# Substitutions in a minibinder against the flavin reductase RutF

The surface this binder covers on RutF, a DIM6/NTAB family NADH-FMN oxidoreductase from Actinomycetes, is a patch of helix and loops where leucine and tryptophan side chains lie among polar and charged ones. All structures and binding effects described here are computed, and experiments would be needed to confirm them.

Target sequence: MTTTAEPLPAPAADGGAAAPRRAALRRLATGVCVLTAAHRGAVHGTTVSAVSAVSRDPLLISVCLRTGSAFTRLATTAGCFTANLLTNRQALVADWFANPERPADEAQFALLDWHSDPVTGAPALDRTLATLSCRVTARHPAGDHDLLIAEVVDGRAGSGSPLLNLDGRLFAAETRELRERRGNRHDPARTGATALE

Starting binder sequence: MYKEAKIIAKSNLEAKAKVMQEALKILKENGLSSSDYNLTTKEKFEDGLLTKIIKEFYDEGEPEPAVTFVFNIKIEPN

The binder has 78 residues, and every residue mentioned with a higher number is the target's. Each design is made from, and compared with, the incumbent, the best design so far.

## S35N

Binder loop residue S35 hydrogen-bonds to the target's Q90 and rests against R127. What does asparagine do here?

Computed binding goes up, and S35N is carried forward. N35 keeps both contacts and adds a hydrogen bond to the backbone of the target's D126, probably because its amide reaches farther than serine's hydroxyl.

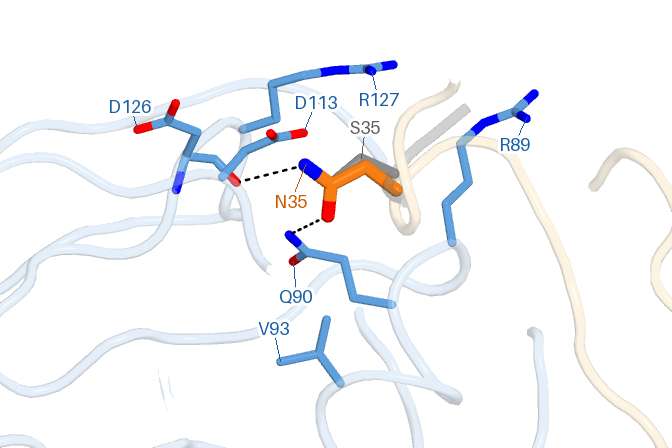
S35N is shown with the old side chain gray, the new one orange and target residues, including Q90, D126 and R127, blue. Only one of the repeated predictions is pictured each time, with dashes for its possible hydrogen bonds; a bond that most other predictions lack is treated as absent in the text.

## A17L

A17, in the binder's first helix, lies against the target's E101. How does leucine fare in its place?

The design scores far below the incumbent and cannot be placed reliably on the target. Leucine may be too bulky for the helix to settle against the loop bearing E101.

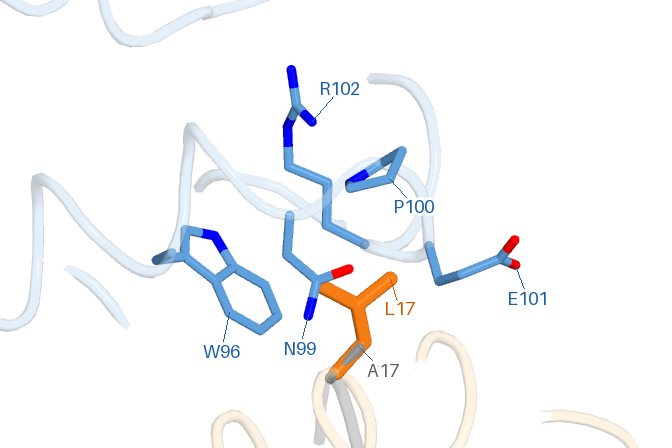
A17L is overlaid on the earlier design's pose, near target residues W96, N99 and E101.

## A17S + N78F

Binder A17 touches the target's E101, while N78, at the end of the chain, touches R89. What follows from serine at 17 and phenylalanine at 78?

The pair is predicted to be helpful and enters the incumbent. S17 adds a hydrogen bond to the E101 backbone, F78 lies against R89, and binder L13 gains contact with P100. The binder's M20 loses D95, L24 loses W96, and N35 loses its bond to D126. Either the new hydrogen bond or an aromatic ring against arginine could explain the gain.

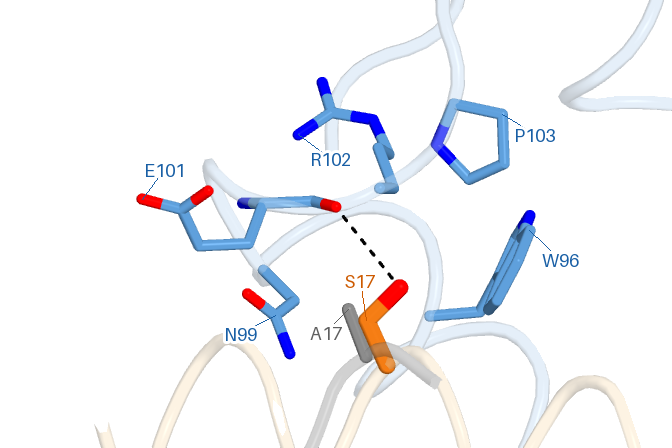
A17S is shown with target residues N99, E101 and R102.

## N38L

N38, on the binder's second strand, has no lasting contact with the target. Does leucine change the picture?

The substitution is predicted to be harmless but brings no gain, so the incumbent stays. L38 also makes no lasting contact, which probably explains the tie.

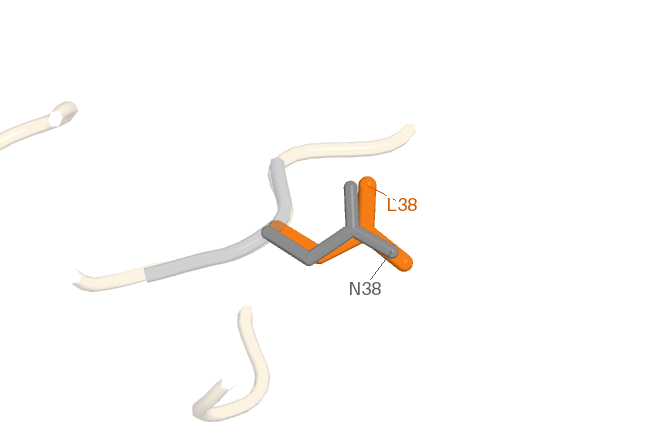
N38L is shown with no target residue near enough to draw.

## L27F + N38L

Neither L27, in the binder's first helix, nor N38 touches the target consistently. What happens with phenylalanine at 27 and leucine at 38?

Computed binding is about unchanged, and neither substitution is kept. F27 only grazes the target's L92 and L38 stays out of contact, so the pair presumably buries little extra surface.

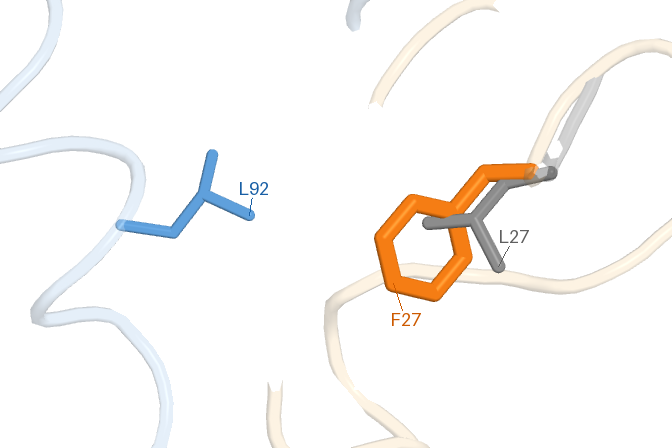
L27F is shown beside target residue L92.

## L24F + N35A

L24, in the binder's first helix, nestles among the target's L92, L111 and L112, while N35 bonds to Q90 and touches R127. How do phenylalanine at 24 and alanine at 35 compare?

The calculation strongly disfavors them. F24 keeps the leucine contacts and also reaches W96, while A35 touches R127 but loses the Q90 bond. Crowding at 24, the loss of the amide at 35, or both could be responsible.

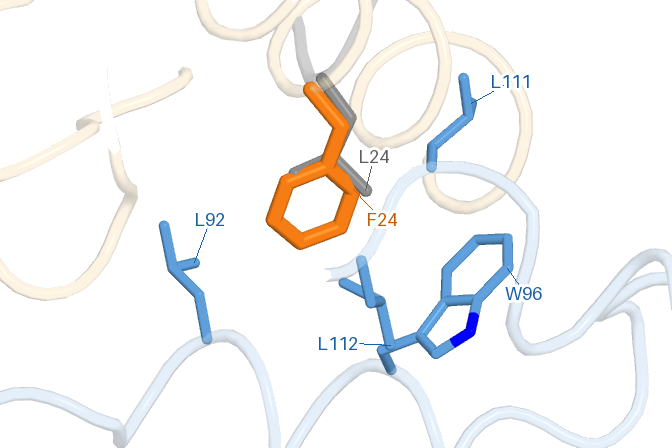
L24F is shown among target residues L92, W96, L111 and L112.

## L24H + D36M

Binder L24 sits in the target's leucine cluster, and loop residue D36 forms a salt bridge with R127. What comes of histidine at 24 and methionine at 36?

Computed binding drops sharply, and no reliable bound arrangement emerges. A polar ring probably suits the leucines poorly, and methionine cannot form a salt bridge, but the two effects cannot be separated.

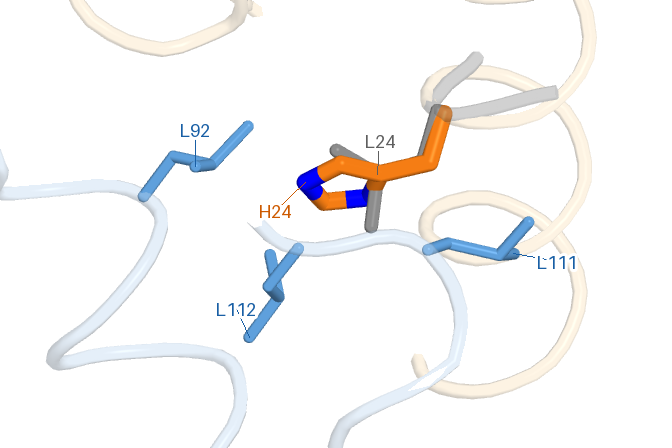
L24H is overlaid on the earlier design's pose, with target residues L92, L111 and L112.

## K16R + K55M

K16, in the binder's first helix, just brushes the target's N99, and K55, on the third strand, has no regular partner. What do arginine at 16 and methionine at 55 do?

The design scores above the incumbent and replaces it. R16 makes no lasting contact, but M55 settles against the target's L92, and binder M20 gains D95 and N99. Meanwhile, binder L13 loses its backbone bond to N99, Q21 loses P103, and E14 stops packing against E101 while lying near its like charge. Covering the hydrophobic L92 is a plausible source of the gain, though neither substitution is tested alone.

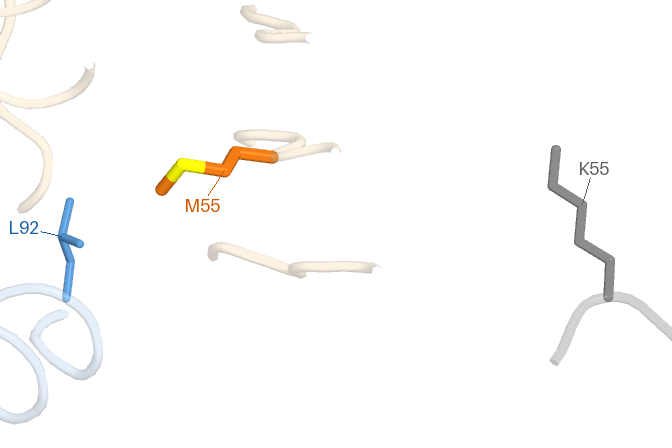
K55M is shown beside target residue L92, with the old binder overlaid on the new pose.

## N35D + P63K

Binder N35 bonds to Q90 and touches R127, while loop residue P63 has no stable target contact. How does the design fare with aspartate at 35 and lysine at 63?

The pair is predicted to be harmful. D35 gains a salt bridge with R127 but loses the Q90 hydrogen bond and sits near the target's D113, which loses its bond to binder S33. K63 finds no partner. Repulsion between the aspartates may outweigh the new bridge.

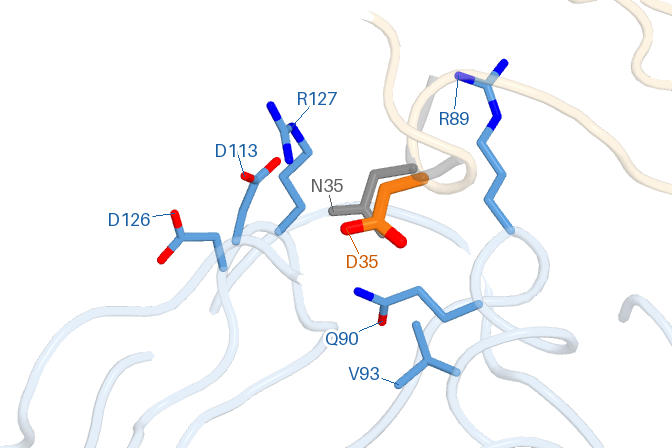
N35D is shown with target residues Q90, D113 and R127.

## D36P

Binder D36 pairs with R127 through its side chain and now bonds to R89 through its backbone. What does proline do here?

It scores far below the incumbent. P36 keeps the backbone bond and leans on R89, but the salt bridge is gone. Binder K28 and S34 gain interactions with D113 and R127 respectively, while L24 loses L112, M55 loses L92, and N35 loses its Q90 bond. Proline probably reshapes the loop as well as removing its negative charge.

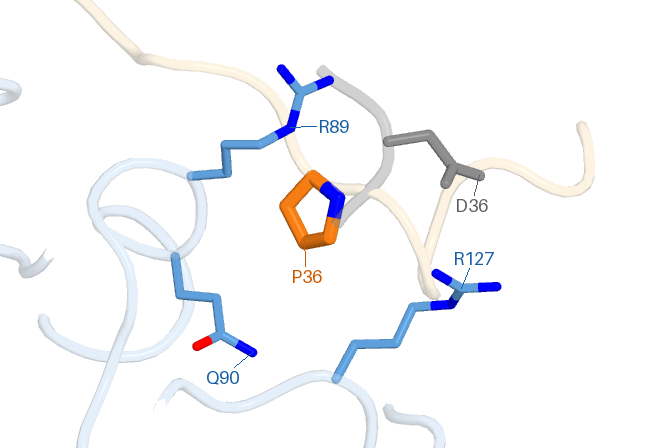
D36P is shown with target residues R89, Q90 and R127.

## S33M + N35H

In the same binder loop, S33 hydrogen-bonds to the target's D113 and N35 to Q90. What is the effect of methionine at 33 and histidine at 35?

Computed binding goes down steeply. M33 touches D113, and H35 touches Q90 and R127, but both hydrogen bonds disappear. Mere contact seems a poor exchange on this polar surface.

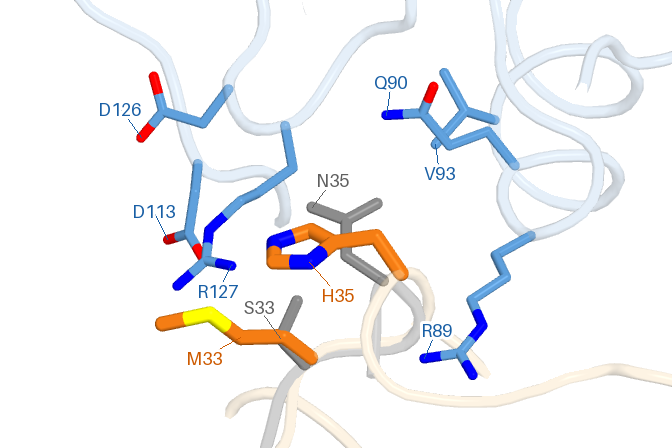
S33M and N35H are shown with target residues Q90, D113 and R127.

## N35H

Binder N35 bonds to Q90 and rests against R127. What happens when histidine replaces it with S33 left in place?

The substitution is predicted to be very harmful by itself. H35 touches the same residues without the hydrogen bond, binder S33 loses its bond to D113, and M20 loses L92. The rigid ring may fit poorly enough to disturb other contacts.

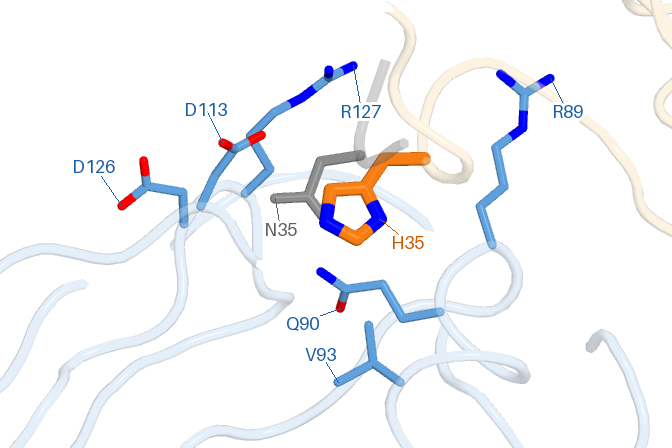
N35H is shown with target residues Q90, D113, D126 and R127.

## S17Y + K28F

In the incumbent's first helix, S17 bonds to N99 and touches E101, while K28 lies against L111. How do tyrosine at 17 and phenylalanine at 28 fare?

The calculation disfavors the pair. Y17 touches N99 and E101 without the hydrogen bond, and F28 simply keeps the L111 contact. Excess bulk at 17 would agree with the A17L result, though K28F may contribute.

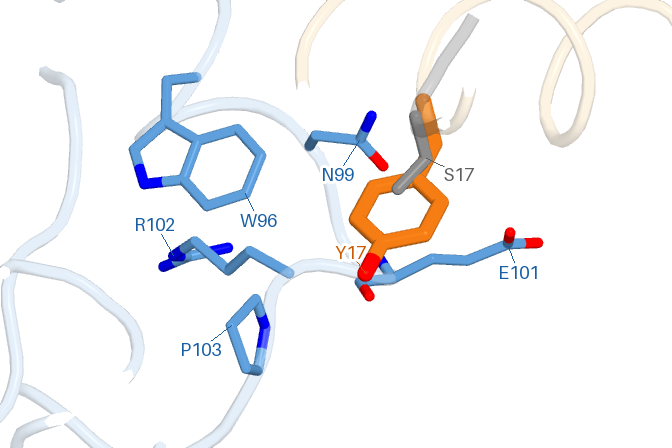
S17Y is shown with target residues W96, N99 and E101.

## D36L + L39V

Binder D36 bridges to R127 and bonds to R89, while L39, on the second strand, skims L92. What follows from leucine at 36 and valine at 39?

The design scores far below the incumbent. L36 retains the backbone bond to R89 but has no salt bridge, and neither V39 nor binder M20 holds contact with L92. The missing charge is a likely cause, since every design that replaces D36 fares much worse.

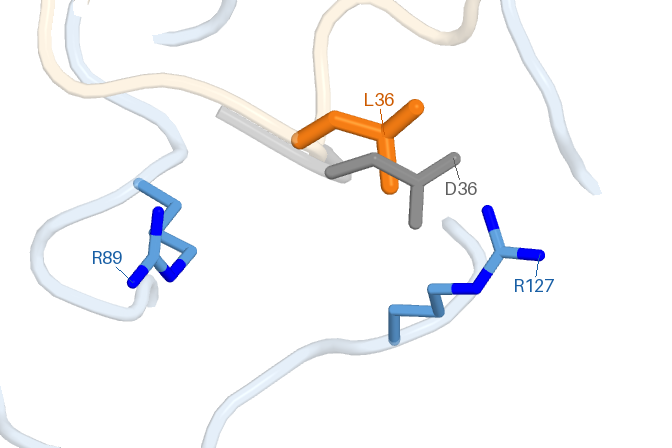
D36L is shown with target residues R89 and R127.

## L13F

L13, in the binder's first helix, rests on the target's P100 and E101. Does phenylalanine make a difference?

Computed binding stays about level, and the incumbent keeps leucine. F13 touches the same residues, suggesting that the site has room for a ring but nothing more to offer it.

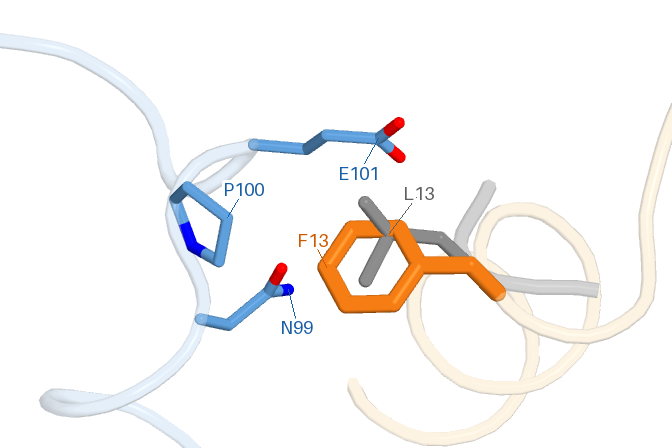
L13F is shown with target residues N99, P100 and E101.

## N35L + M55W

Binder N35 bonds to Q90 and touches R127, and M55 lies against L92. What do leucine at 35 and tryptophan at 55 do together?

The pair is predicted to be harmless, with no gain to unseat the incumbent. L35 loses the Q90 bond but touches Q90 and R127 and makes backbone hydrogen bonds with R89 and R127, while W55 stays on L92. Binder L13 regains its N99 bond and Q21 regains P103, whereas M20 loses D95 and N99, and L24 loses L92. These changes may cancel, so the Q90 bond appears replaceable in this setting.

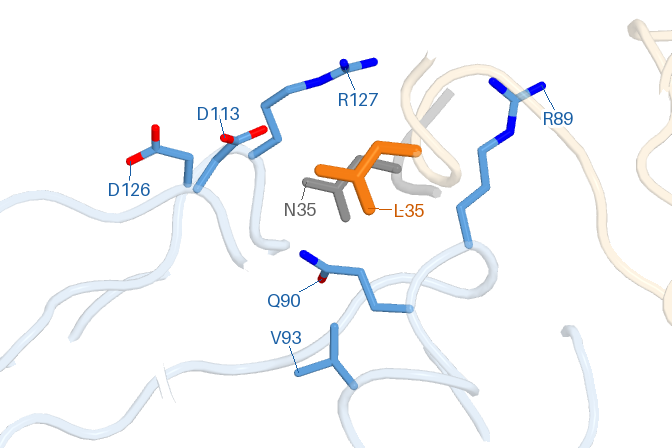
N35L is shown with target residues R89, Q90 and R127.

## S17A

Binder S17 hydrogen-bonds to N99 and touches E101. What happens on returning to alanine?

Computed binding goes up, and this design becomes the incumbent. A17 keeps the E101 contact, and binder L13 recovers its backbone bond to N99. Alanine's small size and preference for helices may seat this segment better. The result hints that N78F drove the earlier gain with A17S, although the binder has changed in between.

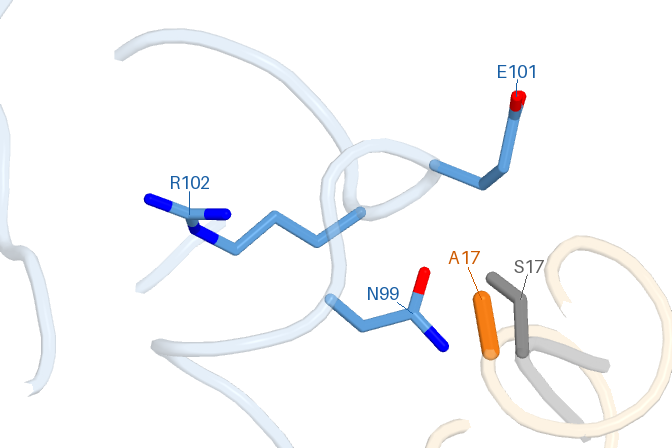
S17A is shown with target residues N99, E101 and R102.

## S35N + N78F + K16R + K55M

The best design overall carries these four substitutions and scores far above the start, with a confidently predicted interface. Its contacts do not explain any benefit from R16 or F78, as neither has a steady partner in the final model.

Final binder sequence: MYKEAKIIAKSNLEARAKVMQEALKILKENGLSSNDYNLTTKEKFEDGLLTKIIMEFYDEGEPEPAVTFVFNIKIEPF

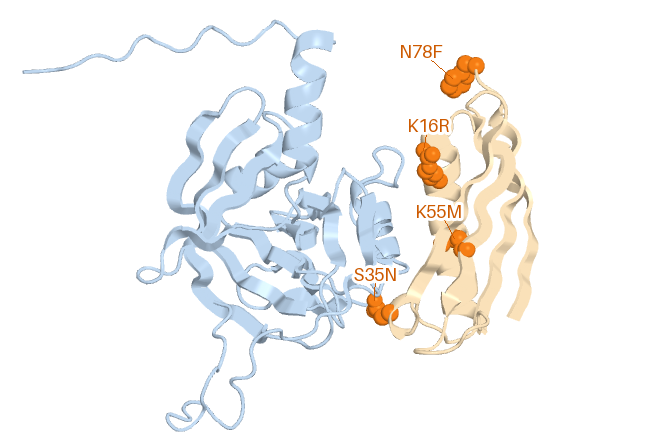
The final complex is shown with the target pale blue, the binder pale orange and the side chains that differ from the start as orange spheres.

## What this target wants from a binder

The predictions favor a hydrophobic center, with binder M20, L24, L39 and M55 gathered around the target's L92, and M20 and Q21 against W96. Along the helix, they favor a small residue at 17, preferably alanine, and accept leucine or phenylalanine at 13. Binder K28 touches L111 and bonds to the A110 backbone.

At the polar edge, they favor aspartate at 36 for the salt bridge to R127, serine at 33 for D113, and asparagine at 35 for Q90, although leucine at 35 is tolerated alongside M55W. In the final model, binder N38 and E60 also engage the target's R89.

The predictions argue most directly against leucine at 17, histidine at 35 and proline at 36. Paired substitutions suggest also avoiding other bulky residues at 17, rings at 24, a negative charge at 35 near the target's D113, and uncharged replacements for D36.